How do you get a protein to hold on to a surface where acids and bases sit side by side, among small polar groups and an exposed tryptophan? Each charge offers a partner, but must shed water to meet it. That is the problem posed by our target, a killer toxin-like beta/gamma crystallin domain-containing protein from Streptomyces.

Here is the target: MNRSLKRVLVTAAATGALTAALPLSTAMAINQTGCGDRTDLVKITYNNGSSSVCFANAGAVNVSYSGVIRVTSGNNRLRFVSNGQTYSMEKWASKRIIDGTPHTITRLRIL

And here is our starting binder, a nanobody: EVQLQASGGGLVQAGGSLRLSCAASRSISSFYAMGWYRQAPGKQRELVASISSSGRTNYPDSVKGRFAISRDNAENTVYLQMNSLKPEDTAVYYCNTETRRGNDFWGQGTQVTVSS

Folding the sequences together gives this model.
């Protein structure tokens, strides 16, 4: 078998792997932002409803938000840790925290 | 406290259209967001359209291009125009409003049935 056959296989594999490994959405790490009038972001409503914070872009971050009453996912799939328990959310979902105990979110991952 | 009254559901043939209305008992201009959700038997309730206080809209891919949400602040009413209806759009449709403090209010549902 010739070197040209090995070159074609190596080139095709390298091209395919590089193409599959370059997600355009990873130009920014997960970032905290103000919510404004946006409803397509990940939103955490905390401090018993008096505060909110929003997040964009895929990635994970350690956080500390107490008195959490609601998490909304917007156009994102996510996982978060609240009181040591991991929750998963699909896009366009809302989870209310109504179990009678105060909740603190300590980690958030946008997928 | 706000009361929401949804109406406009019914039976329609596939490819047809319906317009849902949600009348609120007080001003809707101060709410953070209003929206339409649906729930089919055995499924979780899902968002189909939302509109913010500034008029920004969002749709999941399943209805984008077919459904349009709008609101009339003077009439305290939110609308859902549903076009190109499919049997999988069959569900009970609920309107909802969200306050800036993260509380929400729900209307009673209105049944939409799309026959093939």
């Amino acid at each position: 078998m010739n070197r040209s056959l090995k070159r074609v296989l190596v080139t095709a594999a390298a091209t395919g792997a590089l193409t599959a490994a370059l997600p355009l959405s990873t130009a920014m790490a997960i970032n905290q932002t103000g919510c404004g009038d946006r409803t397509d972001l990940v939103k955490i409503t905390y401090n018993n409803g008096s505060s909110s914070v929003c997040f964009a872009n895929a990635g994970a971050v350690n956080v500390s938000y107490s008195g959490v009453i609601r998490v909304t996912s917007g156009n994102n799939r996510l996982r978060f840790v609240s009181n040591g328990q991991t929750y998963s959310m699909e896009k366009w979902a809302s989870k209310r925290i109504i179990d009678g105990t105060p909740h603190t979110i300590t980690r958030l991952r946008i997928l | 406290e706000v009361q929401l009254q949804a109406s406009g559901g019914g039976l329609v043939q596939a490819g047809g259209s319906l317009r849902l209305s949600c009348a609120a008992s007080r001003s809707i201009s101060s709410f953070y967001a209003m929206g339409w959700y649906r729930q089919a038997p055995g499924k979780q309730r899902e968002l189909v359209a939302s509109i913010s206080s500034s008029g920004r809209t969002n749709y999941p891919d399943s209805v984008k291009g077919r459904f349009a949400i709008s609101r009339d602040n003077a009439e305290n009413t939110v609308y859902l125009q549903m076009n190109s209806l499919k049997p999988e759009d069959t569900a009970v449709y609920y309107c909802n409003t969200e306050t800036r403090r993260g509380n929400d209010f729900w209307g009673q549902g209105t049944q939409v049935t799309v026959s093939s």

Numbering runs sequentially along each chain, without an antibody scheme. Every structure and verdict on binding here is predicted, and none is measured.

The nanobody's CDR1 and CDR2 loops face a target loop running from Asp37 to Thr39, CDR3 reaches the target's Arg70 and Arg96, and framework Leu47 rests against the target's Trp92. Each round mutates the working design, our best so far, and we keep the mutations only if the modelled interface improves.

## Round 1: Ser54Gly and Arg56Ser

In CDR2, Ser54 hydrogen-bonds to the target's Asp37, while Arg56 lies against the target's Arg38, like charge beside like. With both shortened, the modelled interface deteriorates sharply, and no reliable pose emerges. Any relief from repulsion may be outweighed by the lost contacts, though we cannot separate the mutations.

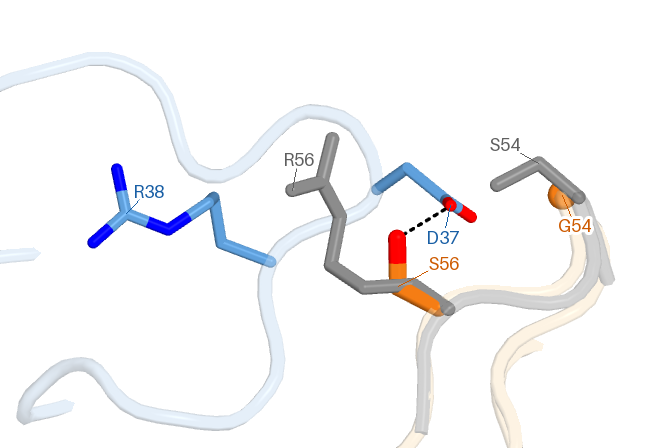
Ser54Gly and Arg56Ser by Asp37 and Arg38, with old side chains gray, new ones orange and target residues blue. Each close-up shows one of several predicted models, with close polar atoms joined by dashes; the text follows the consensus of the predictions, so the two can differ.

## Round 2: Arg100Trp

Arg100, in CDR3, only grazes the target's Gly49. Tryptophan goes in, the modelled interface improves, and we have a new working design. The ring settles against the target's Asp37, as do the binder's Tyr32 and Ser52. A broad ring probably fills this space better than a flexible, charged chain.

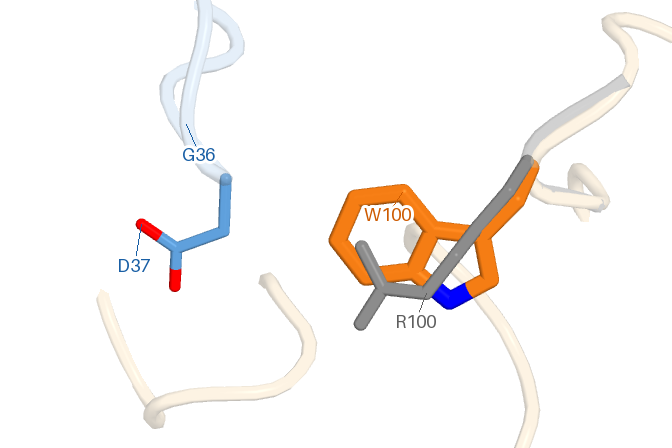
Arg100Trp near the target's Gly36 and Asp37.

## Round 3: Asp104Glu

CDR3's Asp104 forms salt bridges with the target's Arg70 and Arg96. Add one methylene, and the modelled interface deteriorates badly. Glutamate keeps Arg70 but loses Arg96, and the binder's Arg101 drops its hydrogen bond to the target's Asn48 backbone. The binder's Glu98 gains a bridge to the target's Lys43, yet the extra length seems to unsettle the loop.

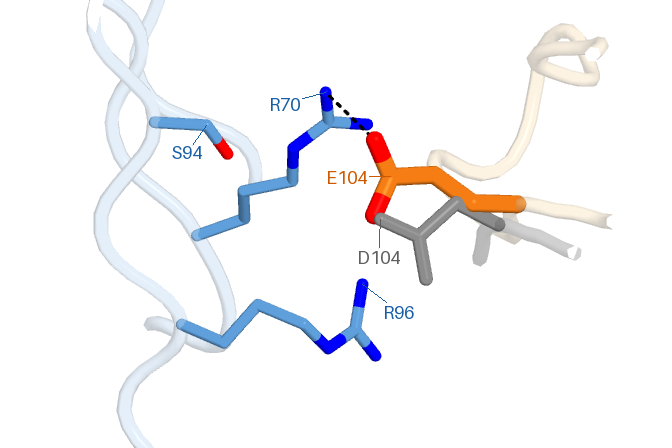
Asp104Glu with the target's Arg70, Ser94 and Arg96.

## Round 4: Tyr32Phe and Glu98Leu

CDR1's Tyr32 lies across the target's Asp37, Thr39 and Lys43, hydrogen-bonding to Lys43 and the Arg38 backbone. CDR3's Glu98 pairs with the target's Arg70. Both lose their polar groups, and the modelled interface improves, so we keep the pair. Phe32 retains the ring contacts, and Leu98 leans on Arg70. Perhaps those polar bonds never repaid the cost of shedding water.

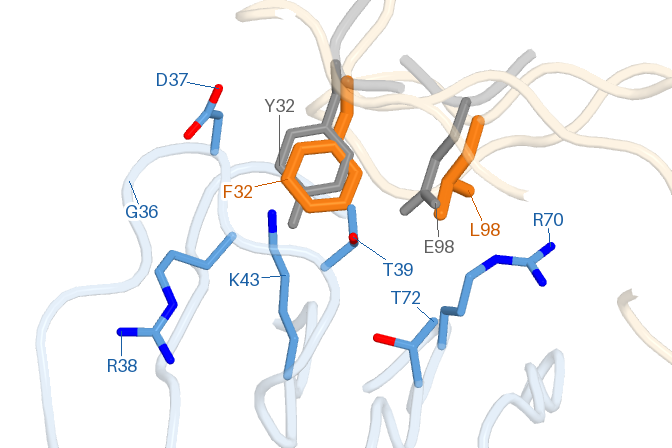
Tyr32Phe and Glu98Leu with the target's Asp37, Thr39, Lys43 and Arg70.

## Round 5: Phe32Leu and Ser52Arg

Phe32 covers the target's Asp37, Thr39 and Lys43, and CDR2's Ser52 hydrogen-bonds to Asp37. The result is a steep deterioration of the modelled interface, with no trustworthy pose. Leucine lacks the flat face, and arginine may be too bulky; either could be responsible.

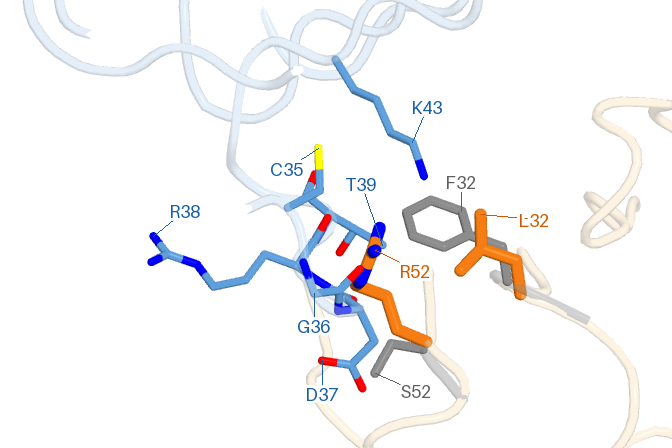
Phe32Leu and Ser52Arg, overlaid on the earlier pose, near the target's Asp37, Thr39 and Lys43.

## Round 6: Ser54His and Gly102Gln

Ser54 bonds to the target's Asp37 through both side chain and backbone. Gly102, in CDR3, makes a backbone hydrogen bond to the target's Arg70. Enlarge both, and the modelled interface deteriorates severely. The nanobody cannot be placed with confidence, so crowding at either site is only a guess.

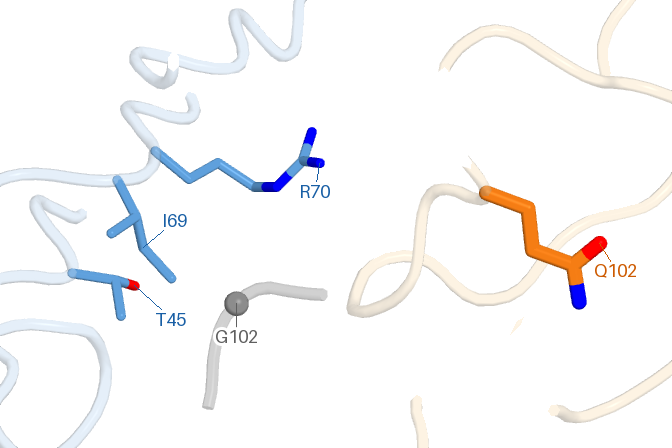
Gly102Gln, overlaid on the earlier pose, near the target's Thr45, Ile69 and Arg70.

## Round 7: Ser50Thr and Ser53Glu

In CDR2, Ser50 brushes the target's Thr39, and Ser53 brushes its Asp37. Here the modelled interface deteriorates greatly, leaving no dependable pose. An acid beside Asp37 could be repelled, although threonine is not tested alone.

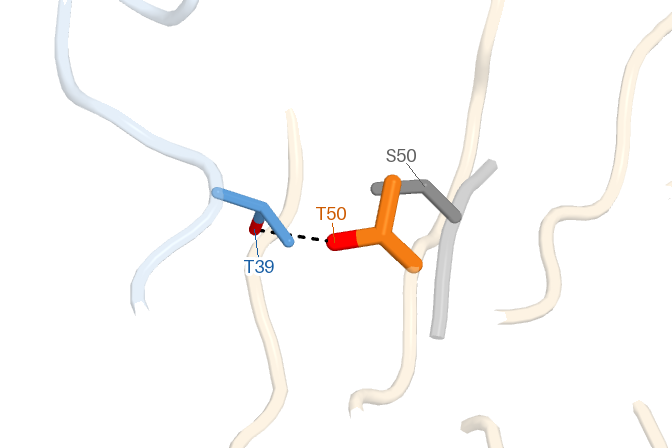
Ser50Thr beside the target's Thr39.

## Round 8: Ser50Val and Ser54Arg

Again we start from the binder's Ser50, just reaching the target's Thr39, and Ser54, bonded to the target's Asp37. The modelled interface improves, and both mutations join the working design. Val50 now sits against Thr39 and Arg54 against Asp37, while the binder's Trp100 leaves the target's Gly36 and Asp37. Nonpolar contact with threonine's methyl group could help, as could positive charge near the acid, though Arg54 shows no salt bridge.

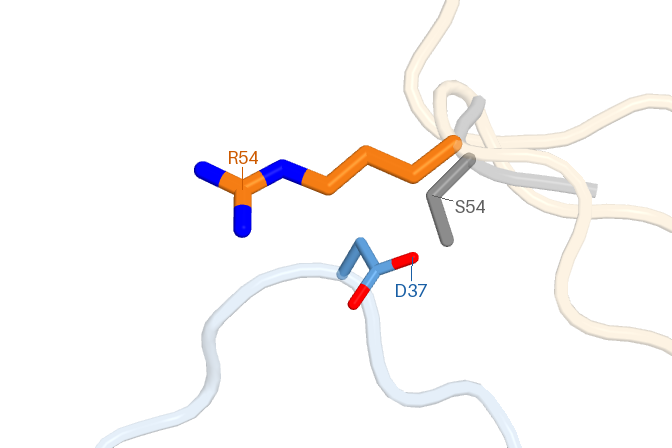
Ser54Arg beside the target's Asp37.

## Round 9: Ser52Pro and Asp104Gln

Ser52 hydrogen-bonds to the target's Asp37, and Asp104 pairs with its Arg70. With these replacements, the modelled interface deteriorates drastically, and no convincing pose remains. Proline removes a hydroxyl and constrains the backbone, while glutamine removes a charge, so both anchors may suffer.

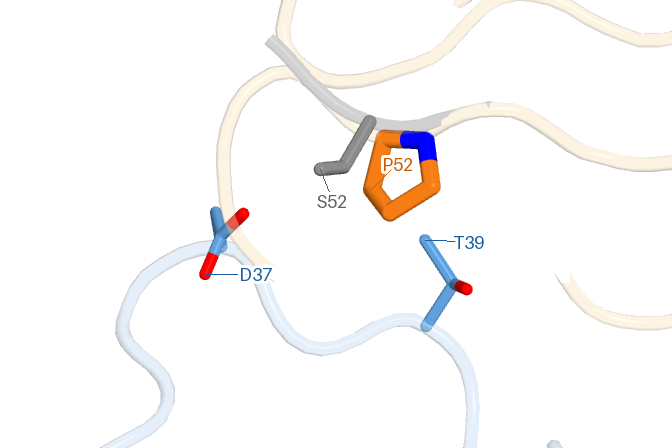
Ser52Pro, overlaid on the earlier pose, near the target's Asp37 and Thr39.

## Round 10: Gly102Glu

Gly102 meets the target's Arg70 through its backbone. What does an acid do here? The modelled interface deteriorates sharply, and the pose becomes uncertain. This mutation stands alone, so we can infer that the position lacks room, or needs a backbone shape that glycine adopts most easily.

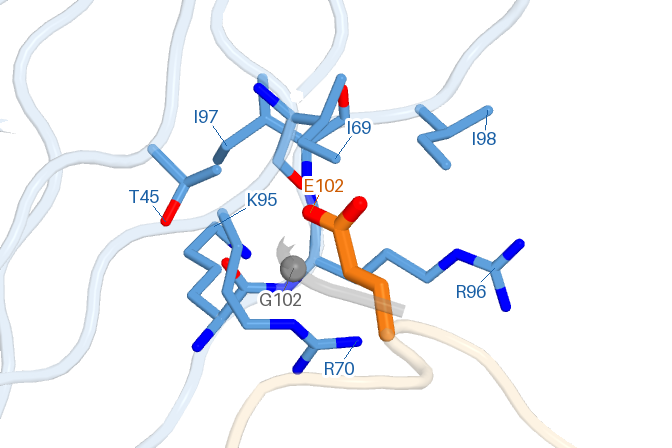
Gly102Glu, overlaid on the earlier pose, near the target's Ile69, Arg70 and Arg96.

## Round 11: Ser52Arg and Gly102His

These mutations replace Ser52, bonded to the target's Asp37, and Gly102, bonded to its Arg70. A large deterioration of the modelled interface follows, without a credible pose. Both add bulk where a small residue approaches the target closely, which may be the trouble.

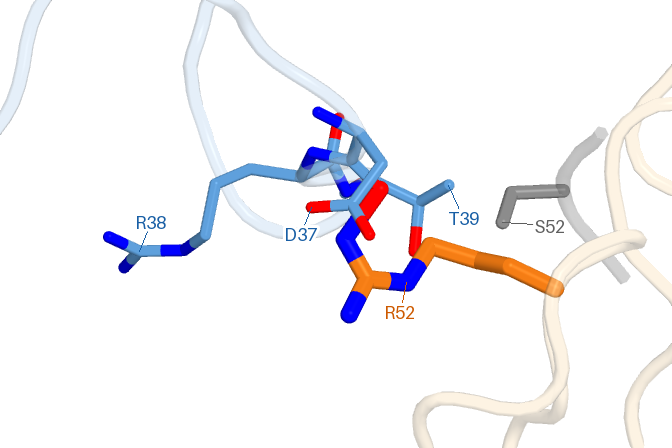
Ser52Arg by the target's Asp37, Arg38 and Thr39.

## Round 12: Phe32Tyr and Gly102Tyr

Phe32, over the target's Asp37, Thr39 and Lys43, regains its hydroxyl, and Gly102, at the target's Arg70, gains a ring. The modelled interface deteriorates heavily, and no pose is secure. Earlier designs accommodate Tyr32, so suspicion falls mainly on position 102.

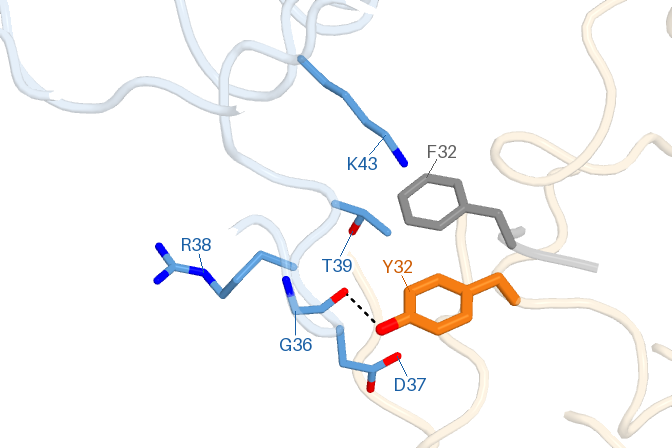
Phe32Tyr by the target's Asp37, Thr39 and Lys43.

## Round 13: Tyr59Leu and Gly102Leu

CDR2's Tyr59 lightly touches the target's Trp92, and Gly102 holds its backbone bond to the target's Arg70. With leucine at both, the modelled interface deteriorates severely, giving no reliable placement. Losing glycine may suffice to explain this, leaving Tyr59's role open.

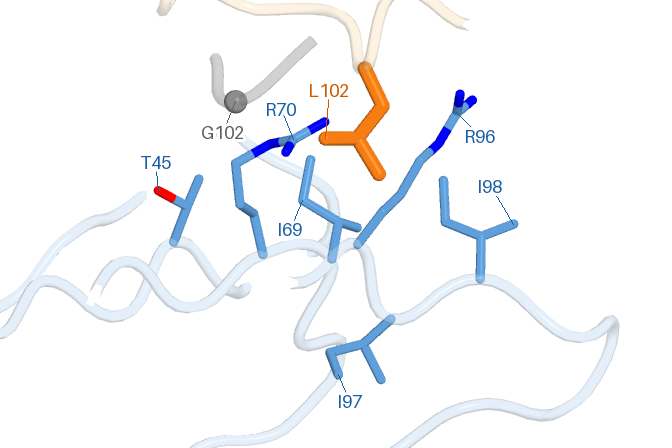
Gly102Leu, overlaid on the earlier pose, near the target's Ile69, Arg70 and Arg96.

## Round 14: Phe32Gln and Leu98Val

Phe32 rests on the target's Asp37, Thr39 and Lys43, and Leu98 on its Arg70. The modelled interface deteriorates a great deal. Gln32 merely skims the target's Arg38, Thr39 and Lys43, and Val98 makes no lasting contact. Together they apparently supply too little surface and reach.

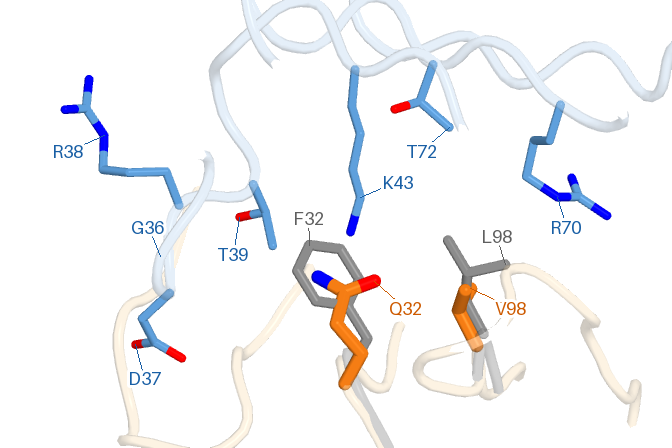
Phe32Gln and Leu98Val with the target's Arg38, Thr39, Lys43 and Arg70.

## Round 15: Leu98Gln and Gly102Glu

Leu98 and Gly102 both contact the target's Arg70, by side chain and backbone respectively. Making them polar brings a steep deterioration of the modelled interface and no believable pose. Gly102Glu does that alone, so we learn little about Gln98.

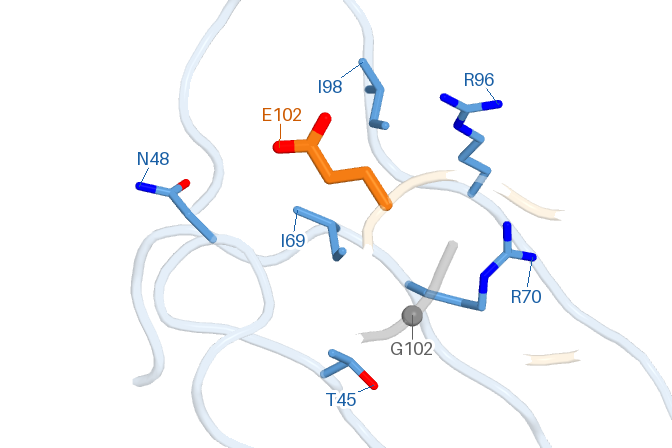
Gly102Glu, overlaid on the earlier pose, near the target's Asn48, Arg70 and Arg96.

## Round 16: Ala33Leu and Arg101Lys

CDR1's Ala33 grazes the target's Thr39. CDR3's Arg101 hydrogen-bonds to the target's Asn48 backbone and lies along its Gly49 and Ser50. The modelled interface deteriorates badly, and the docking is unresolved. Lysine keeps the charge but lacks arginine's flat, bond-donating tip; alternatively, leucine may crowd Thr39.

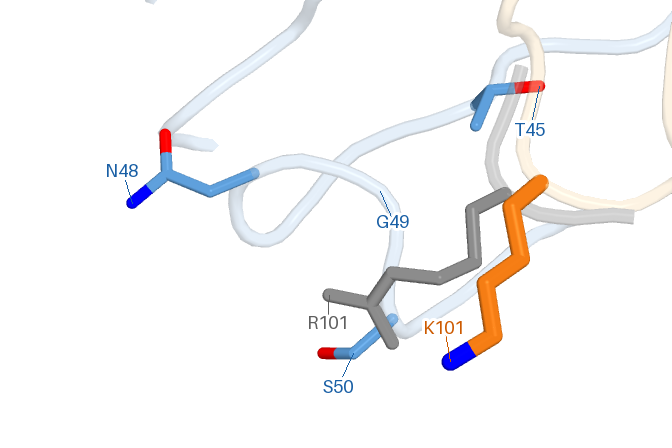
Arg101Lys by the target's Asn48, Gly49 and Ser50.

## Round 17: Gly102Asp

Now a shorter acid replaces Gly102 and faces its backbone partner, the target's Arg70. The modelled interface deteriorates drastically, with no dependable pose. Acidic, neutral, aromatic and aliphatic replacements all accompany this result, suggesting a limit of space or backbone geometry.

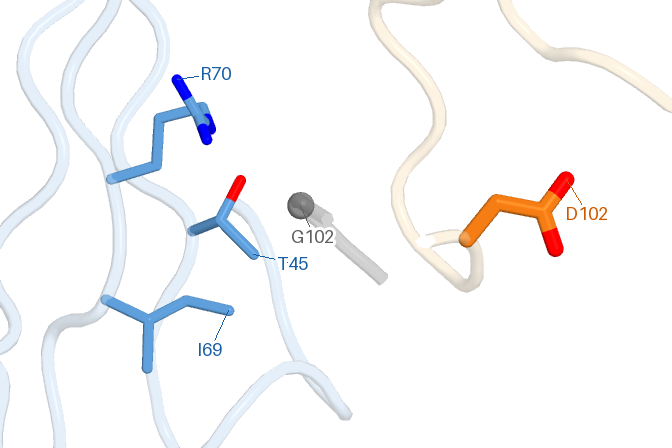
Gly102Asp, overlaid on the earlier pose, near the target's Thr45, Ile69 and Arg70.

## Round 18: Asn58Tyr

CDR2's Asn58 hydrogen-bonds to the target's Thr39 and touches its Trp92. With tyrosine, the modelled interface deteriorates sharply. Tyr58 trades Thr39 for the target's Asp40 and stays against Trp92, which the binder's Tyr37 and Val50 now reach too. But Leu98 and Asp104 no longer nestle against the target's Arg70, and Arg101 leaves the target's Ser50. The ring may tip the nanobody away from its CDR3 contacts.

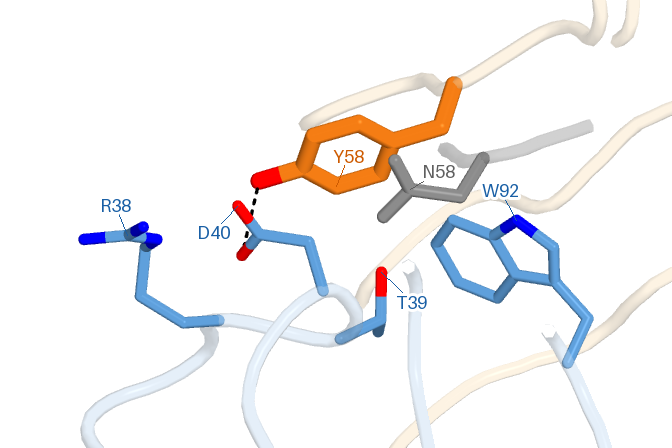
Asn58Tyr with the target's Thr39, Asp40 and Trp92.

## Round 19: Asp104Ser

Asp104 lies against the target's Arg70 in a salt bridge. Substitute serine, and the modelled interface deteriorates, though less than with glutamate in round 3. Ser104 scarcely reaches Arg70. The position seems to need both aspartate's charge and its length.

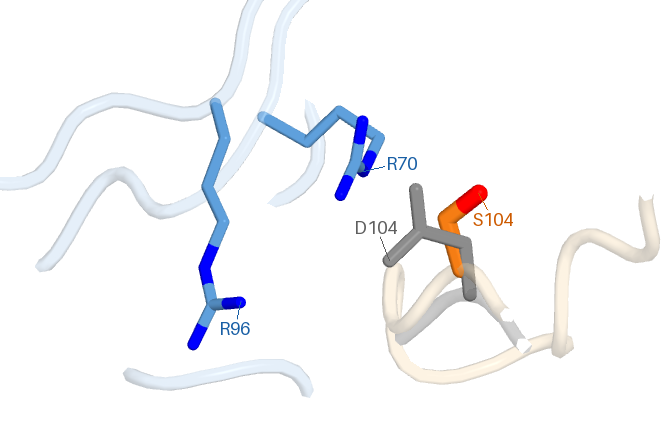
Asp104Ser near the target's Arg70 and Arg96.

## What this target wants

The best design overall comes from round 8: EVQLQASGGGLVQAGGSLRLSCAASRSISSFFAMGWYRQAPGKQRELVAVISSRGRTNYPDSVKGRFAISRDNAENTVYLQMNSLKPEDTAVYYCNTLTWRGNDFWGQGTQVTVSS

It carries Tyr32Phe, Ser50Val, Ser54Arg, Glu98Leu and Arg100Trp. Its modelled interface is much improved over the start, and is predicted with confidence.

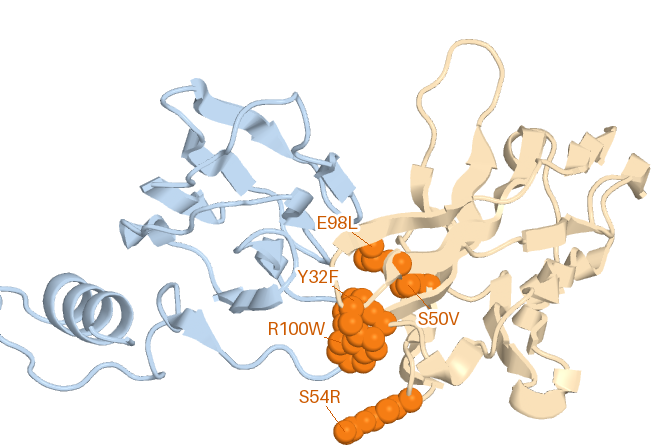
The final complex, with the target pale blue, the binder pale orange and side chains that differ from the start as orange spheres.

At the target's Asp37 loop, the predictions favor a ring at binder position 32, a small hydrogen-bonding serine at 52, and valine at 50 against Thr39. They also favor Arg54 and Arg56, the latter now bridging to Asp37. Much of this evidence comes from paired mutations, so individual credit is uncertain. Trp100 helps on arrival, but its contacts do not persist.

At the target's Trp92, the favored design keeps compact Asn58, bonded to the target's Thr39, with framework Leu47 and Pro60 alongside. Around the target's Arg70, the predictions favor leucine's nonpolar reach at 98, glycine at 102 and aspartate at 104, with Arg101 holding the target's Asn48 backbone.

They weigh against side chains at 102, a longer or neutral residue at 104 and tyrosine at 58, and less certainly against bulk at 52 or an acid at 53. On this charged surface, the predictions favor an opposite charge only where it also fits.